The target is a bacterial protein containing an Activator of Hsp90 ATPase homologue 1/2-like C-terminal domain. Its site spans several strands, a loop rich in glycine and proline, and neighbouring helices and loops.

Target sequence: MSERSAKHSTFVIERNYKHSPARVFAAWAGQAAKASWFPKAEEFDFRVGGREFNRGGPPGGPVYTFDACYQEIVQNTRIVYSYTLNMEDKRMSVSVTTVEFESVDGGTRLIYTEQGVFLDGLDTPEQREHGTKVMLDRLGEVLDAQ

The binder is an antibody Fv, starting from: VH: EVQLVQSGPELKKPGASVKVSCKASGYLFMFDGINWVRQAPGQGLEWMGWIIILNHELTYADDFKGRFVFSLDTSVSTAYLQISSLKAEDTAVYYCERANEDSNWGQGTLVTVSS VL: DIQVTQSPSSLSASVGDRVTITCITSTDIGNKLNWYQQKPGKVPKLLISGASTLQPGVPSRFSGSGSGTDFTLTISSLQPEDVATYYCLQYYTNRLTFGQGTKVEIK

Modelled complex:
Amino acid sequence: MSERSAKHSTFVIERNYKHSPARVFAAWAGQAAKASWFPKAEEFDFRVGGREFNRGGPPGGPVYTFDACYQEIVQNTRIVYSYTLNMEDKRMSVSVTTVEFESVDGGTRLIYTEQGVFLDGLDTPEQREHGTKVMLDRLGEVLDAQ
Amino acid sequence: EVQLVQSGPELKKPGASVKVSCKASGYLFMFDGINWVRQAPGQGLEWMGWIIILNHELTYADDFKGRFVFSLDTSVSTAYLQISSLKAEDTAVYYCERANEDSNWGQGTLVTVSS
Amino acid sequence: DIQVTQSPSSLSASVGDRVTITCITSTDIGNKLNWYQQKPGKVPKLLISGASTLQPGVPSRFSGSGSGTDFTLTISSLQPEDVATYYCLQYYTNRLTFGQGTKVEIK
Repeated sequence: MSERSAKHSTFVIERNYKHSPARVFAAWAGQAAKASWFPKAEEFDFRVGGREFNRGGPPGGPVYTFDACYQEIVQNTRIVYSYTLNMEDKRMSVSVTTVEFESVDGGTRLIYTEQGVFLDGLDTPEQREHGTKVMLDRLGEVLDAQ
Repeated sequence: EVQLVQSGPELKKPGASVKVSCKASGYLFMFDGINWVRQAPGQGLEWMGWIIILNHELTYADDFKGRFVFSLDTSVSTAYLQISSLKAEDTAVYYCERANEDSNWGQGTLVTVSS
Repeated sequence: DIQVTQSPSSLSASVGDRVTITCITSTDIGNKLNWYQQKPGKVPKLLISGASTLQPGVPSRFSGSGSGTDFTLTISSLQPEDVATYYCLQYYTNRLTFGQGTKVEIK
């Protein structure tokens, strides 16, 4: 009946953007800016201890929730947050994410590291990593368009 | 503003297969679903099922389990409907719809199955 | 499966008339019902979500009401551009059901 499991994983994604660390960081730090490449938050409190909360899903389907807590914010340099994903009342995953903004010649090297546990086969680390790459590529498109 | 652009009309013989594409311009958010909806000539709308972006979770209406397969290639923001072992009764317009709080429809793809 | 019975199947009314379309479901679905408009030769368009929430850009002459098993779409003053087939969709379960449609024409 139920299939209990816990799969632990760490993945690292690097992206080079042709924009300053301050510009790239601002796309994470502002609710309106972030909504152009990430689901629009119902709560968005960008400070240590602050919450970022979002829910969604198609009509008739499960309601998914993203629930994050900011653990460290170093202006233009580093963001650390923990987050959960739920499908209804079922916990899909719990992660700690670190986003680093490194100044490089011609822009920013962003390093996204996610460490998490993926529960009961409700999602996989491989799908999460792939979706994250798509999200970070969308961020690049938004930055280039402005 | 997400726009969905579907592949062009298909003319097929019974027993063949067809793959309809549904490409999103803009961005598909992880909690969105892509619904597939069928409309046979002169008939109403019929929900076929969906695929969810986040984890590729699939739901098929009972009448569409088997020969109908939904898939997703998020690297090109494209959803697919594949129909195998085509029958004359599969002749219809097939719509994709991106659904969350709002709704965006593709232009529809006419699939005609005749001998 | 939840059955959705939409009535009438068609109607013809004059410009300016009040038009009422109903959907009745076989079980209580709360407010989990959407209304769609499909103009001739066009794709469907969401008009009303959650039984009563008017979508952006939809004229205020459209309204939705009801909960439980009985739902109504009302056009307070029919206009020529409202010629279309209207569908309700229940989404209470993960097995969505469209009503069979109501074709609205101008006399």

All structures and binding outcomes here are computed, not measured. Binder residues carry the prefix VH or VL, and unprefixed residues belong to the target. Numbering is sequential along each chain. Each mutant is made from, and compared with, the best design so far, called the incumbent.

VL N94F replaces a CDR-L3 asparagine whose backbone hydrogen bonds to the backbone of G60. The substitution appears to improve predicted binding and is carried forward. The hydrogen bond is lost, but the phenylalanine lies against G61, P62 and E88, and several CDR-H1 contacts shift. Covering the loop with a nonpolar side chain probably outweighs the lost bond.

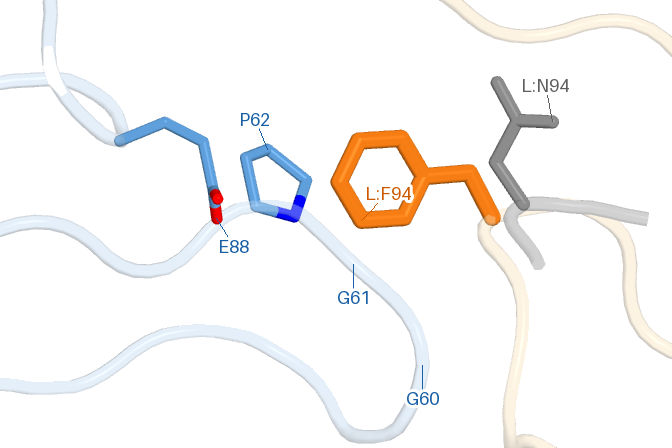
VL N94F beside G60, G61, P62 and E88, with the old side chain gray, the new one orange and target residues blue. These views use one predicted model apiece and draw its polar contacts as dashes; only those that persist from model to model count as bonds in the text.

VH F31Y adds a hydroxyl to a CDR-H1 ring that contacts P39, R55, G56, Y64 and L85. Set against the incumbent, this mutant is predicted to bind tighter, and it takes over. The tyrosine gives up L85, keeps the other contacts and hydrogen bonds to N54. The gain plausibly comes from engaging a polar partner while preserving most of the aromatic packing.

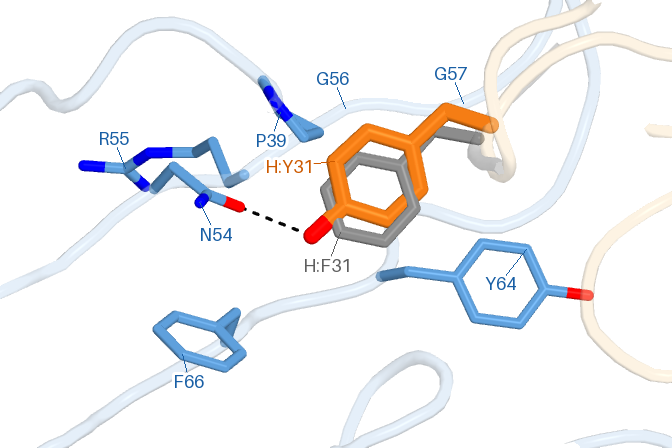
VH F31Y with P39, N54, R55, G56 and Y64.

VH E57R reverses the charge of a CDR-H2 residue resting against M87. With it in place, modelled binding is far weaker than for the incumbent. The mutant cannot be placed reliably on the target, so no contacts explain the loss. Either the length or the charge of arginine could be responsible.

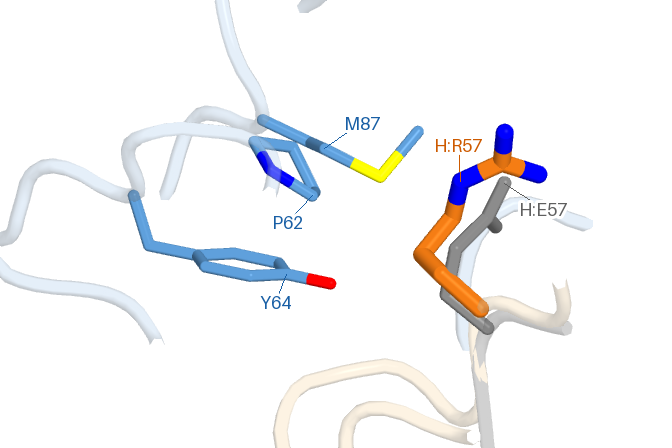
VH E57R, overlaid on the earlier design's pose, near P62, Y64 and M87.

VH Y31N puts a small amide in place of the ring that touches P39, R55, G56 and Y64 and hydrogen bonds to N54. If tested, it is expected to come out far behind the incumbent. No dependable binding geometry emerges. Asparagine can form hydrogen bonds, but probably lacks the reach and surface to stand in for the ring.

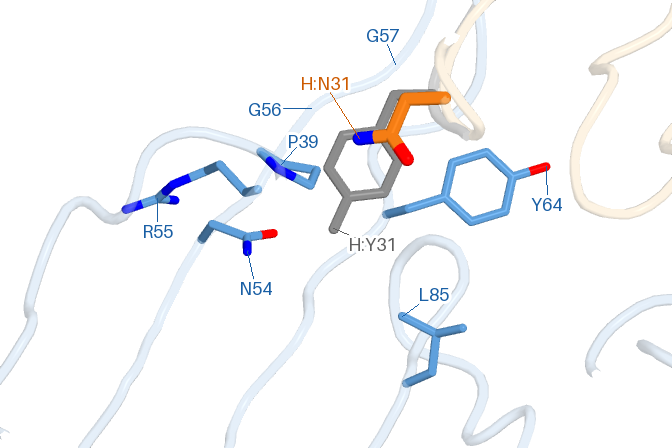
VH Y31N, overlaid on the earlier design's pose, with P39, N54, R55, G56 and Y64.

VH F29D/Y31F/H56N alters a phenylalanine contacting F38, the tyrosine bonded to N54, and a histidine bonded to Q127. With all three present, the binder's hold is predicted to loosen greatly. VH D29 contacts P39 instead of F38, VH F31 loses N54, and VH N56 keeps the bond to Q127. Removing the hydroxyl presumably costs its earlier gain, and a carboxylate beside nonpolar P39 may add a penalty, but the effects are not separated.

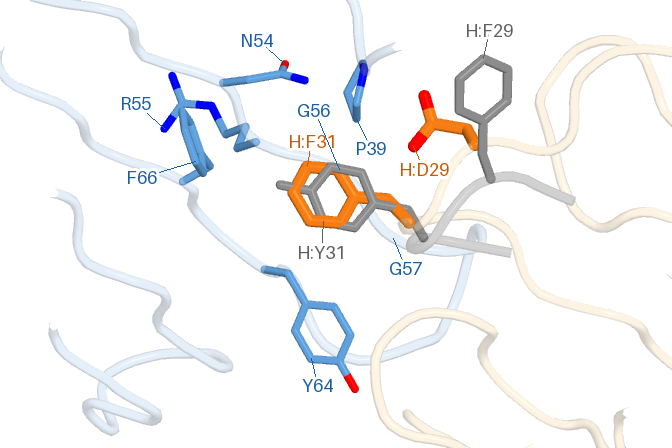
VH F29D/Y31F with P39, N54, R55, G56 and Y64.

VH F29Y makes a milder change to the ring that contacts F38. It appears to have little effect on predicted binding, and the incumbent stays. The tyrosine leaves F38 and only grazes R138, which suggests that this contact with F38 contributes little.

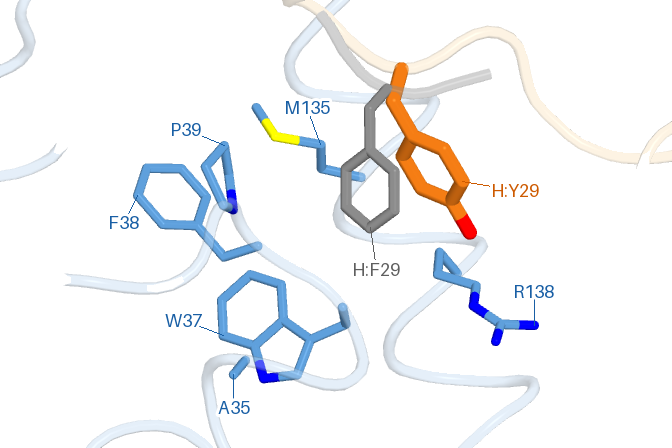
VH F29Y among W37, F38, P39 and R138.

VH Y31R with VL Y91R/F94W changes three aromatic residues: the first bonds to N54 and contacts nearby strands, the second covers P59 and G60, and the third meets G61, P62 and E88. Versus the incumbent, the mutant is computed to bind far more weakly. Its position on the target is uncertain. Trading two packed rings for flexible cations is a likely cause, although no substitution can be singled out.

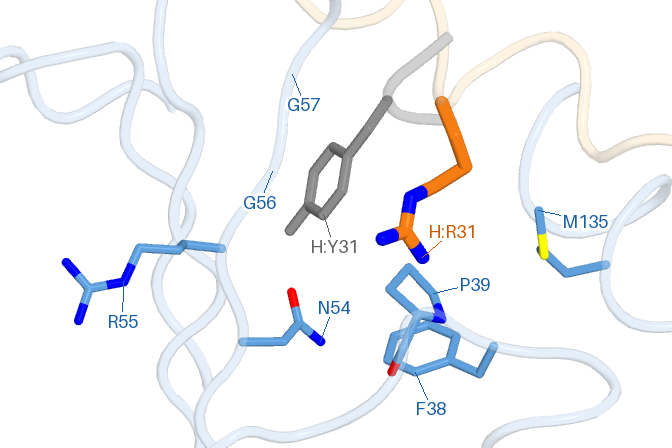
VH Y31R, overlaid on the earlier design's pose, near F38, P39, N54 and R55.

VH L54K/E57Q with VL L96I replaces a leucine lying against Y64, L85 and M92, the glutamate at M87, and a leucine that brushes P59 and G60. With these in place, predicted binding is much weaker than for the incumbent. The model yields no trustworthy complex. Burying lysine in a hydrophobic patch would be costly, though the other substitutions may contribute.

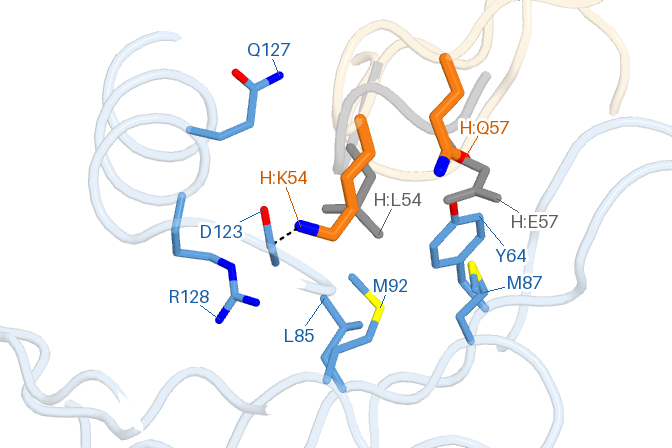
VH L54K/E57Q with Y64, L85, M87 and M92.

VH N55T changes a CDR-H2 asparagine that contacts Y64, M92 and D123. It hydrogen bonds to Y64 and the L122 backbone, while its own backbone bonds to Q127. In a test, the mutant would be expected to fall well behind the incumbent. Threonine retains only the packing against Y64 and the backbone bond to Q127, and VH E57 loses M87. The shorter, branched side chain apparently cannot bridge Y64 and L122 as the amide does.

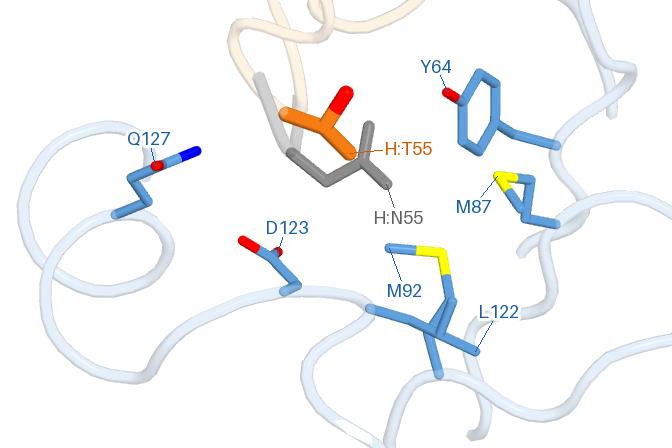
VH N55T with Y64, M92, L122, D123 and Q127.

VH I52V/A99S with VL Q55R changes an isoleucine against P58, P62 and Y64, a CDR-H3 alanine skimming P58 and P59, and a CDR-L2 glutamine without persistent target contact. Provided all three are present, the modelled hold on the target tightens, and the set is carried forward. Each position keeps its previous contacts, or lack of them, while VH Y31 gains G57 and VH F29 loses F38. The smaller valine may let the loops settle differently, but the contacts do not establish which substitution helps.

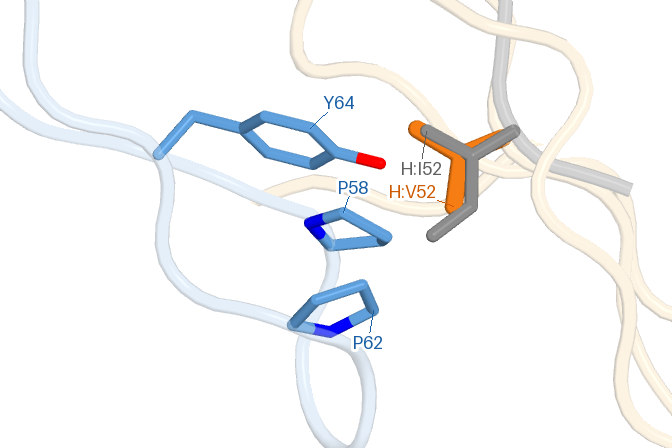
VH I52V against P58, P62 and Y64.

VH V52R introduces a long, charged side chain where valine meets P58, P62 and Y64. It appears to impair predicted binding severely. Arginine keeps both prolines but loses Y64. Although VL F94 gains a backbone bond to G60, VH Y31, VH N55 and VH E57 lose packing against G57, Y64 and M87, respectively. The extra bulk probably disturbs the fit of its neighbours.

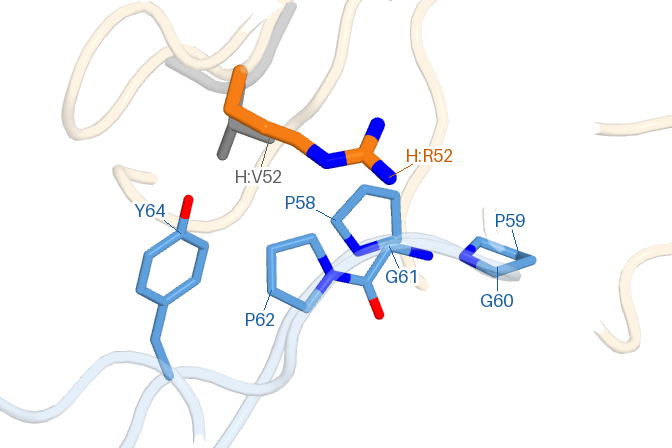
VH V52R with the P58 to P62 loop and Y64.

VH N55R/S99V with VL F94Y alters the asparagine bridging Y64 and L122, the serine lightly touching P58 and P59, and the ring on G61, P62 and E88. Compared with the incumbent, this mutant is predicted to bind much more weakly. Its new contacts cannot be assigned with confidence. Loss of the asparagine's hydrogen bonds would fit the VH N55T result, but is not isolated here.

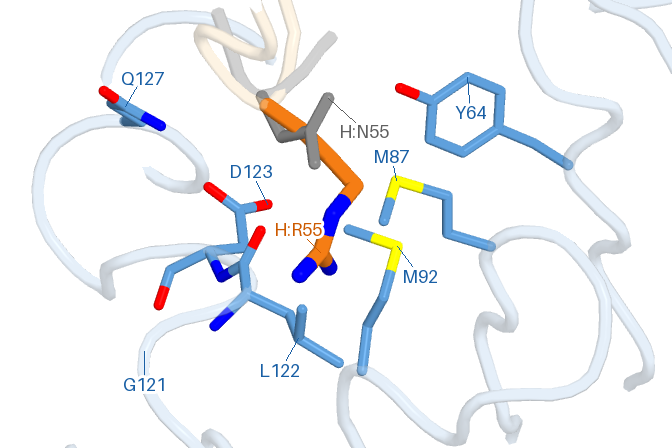
VH N55R, overlaid on the earlier design's pose, near Y64, M92, L122, D123 and Q127.

VH L54P replaces the leucine that now contacts Y64 and L85. With proline in place, computed binding is far weaker than for the incumbent. No reliable bound arrangement is found. Proline shortens the hydrophobic reach and restricts the backbone, so it may also misalign the adjacent VH N55.

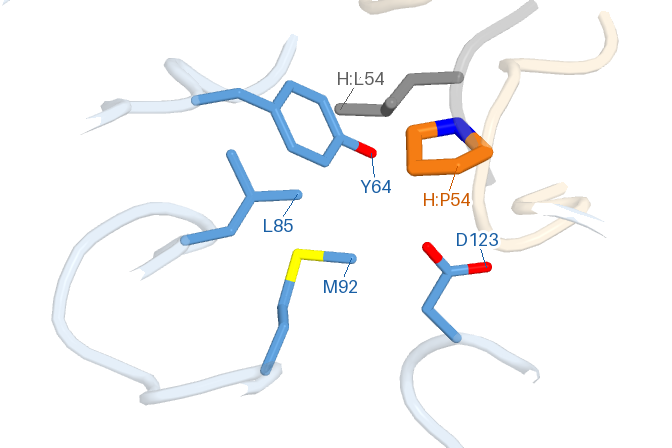
VH L54P with Y64, L85, M92 and D123.

VL F94L exchanges the ring on G61, P62 and E88 for an aliphatic side chain. If tested, it is expected to come out about level with the incumbent, which is retained. Leucine keeps G61 and P62 but not E88, and VH M30 gains M135. Nonpolar coverage of the loop seems to matter more here than aromaticity.

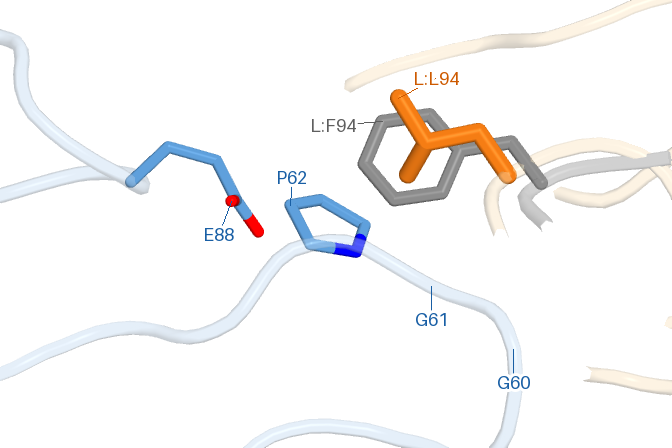
VL F94L beside G60, G61, P62 and E88.

VH V52S/L54M/N55V changes the valine on P58, P62 and Y64, the leucine on Y64 and L85, and the asparagine bonded to Y64, L122 and Q127. With this set present, the binder's hold is predicted to loosen sharply. The complex is too uncertain for contacts to be read. All three original residues touch Y64, so disrupted packing and hydrogen bonding around it is a plausible joint cause.

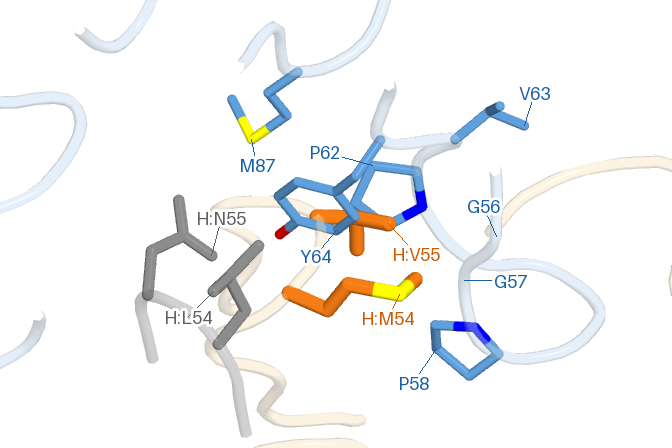
VH L54M/N55V, overlaid on the earlier design's pose, near P58, P62, Y64 and M87.

The best design overall carries VH F31Y/I52V/A99S and VL Q55R/N94F. It is predicted to bind far better than the starting design, and its interface is modelled with confidence.

Final sequence: VH: EVQLVQSGPELKKPGASVKVSCKASGYLFMYDGINWVRQAPGQGLEWMGWIVILNHELTYADDFKGRFVFSLDTSVSTAYLQISSLKAEDTAVYYCERSNEDSNWGQGTLVTVSS VL: DIQVTQSPSSLSASVGDRVTITCITSTDIGNKLNWYQQKPGKVPKLLISGASTLRPGVPSRFSGSGSGTDFTLTISSLQPEDVATYYCLQYYTFRLTFGQGTKVEIK

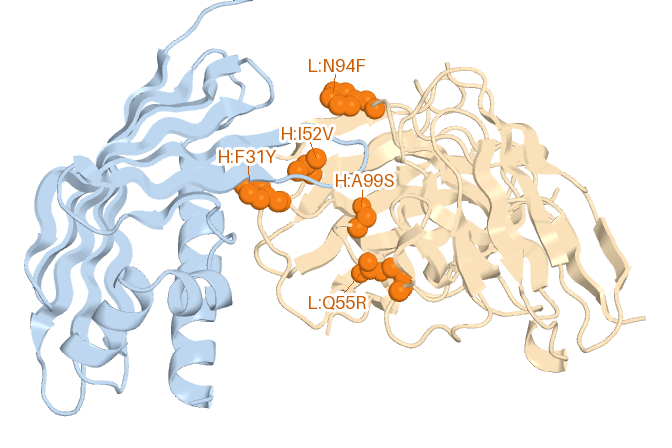
The final complex, with the target pale blue, the binder pale orange and side chains that differ from the start as orange spheres.

The predictions favor a binder that surrounds Y64 with CDR-H1 and CDR-H2 while covering the P58 to P62 loop. At VH 31, tyrosine does best among the residues tried, combining ring packing with a hydrogen bond to N54. CDR-H2 is best served by a compact hydrophobic residue at VH 52, leucine at VH 54, and asparagine at VH 55 to link Y64 with the L122 backbone. VL 94 favors a nonpolar side chain over G61 and P62, with phenylalanine and leucine about equal. VH W50 and VL Y91 also cover this loop, and VH H56 bonds to Q127, though none is varied alone.

VH 29 tolerates either phenylalanine or tyrosine. The predictions argue against arginine at VH 52 or VH 57, proline at VH 54, a small polar residue at VH 31, and replacing VH N55. Less directly, the combined mutants warn against putting charges where rings or leucine pack against the target.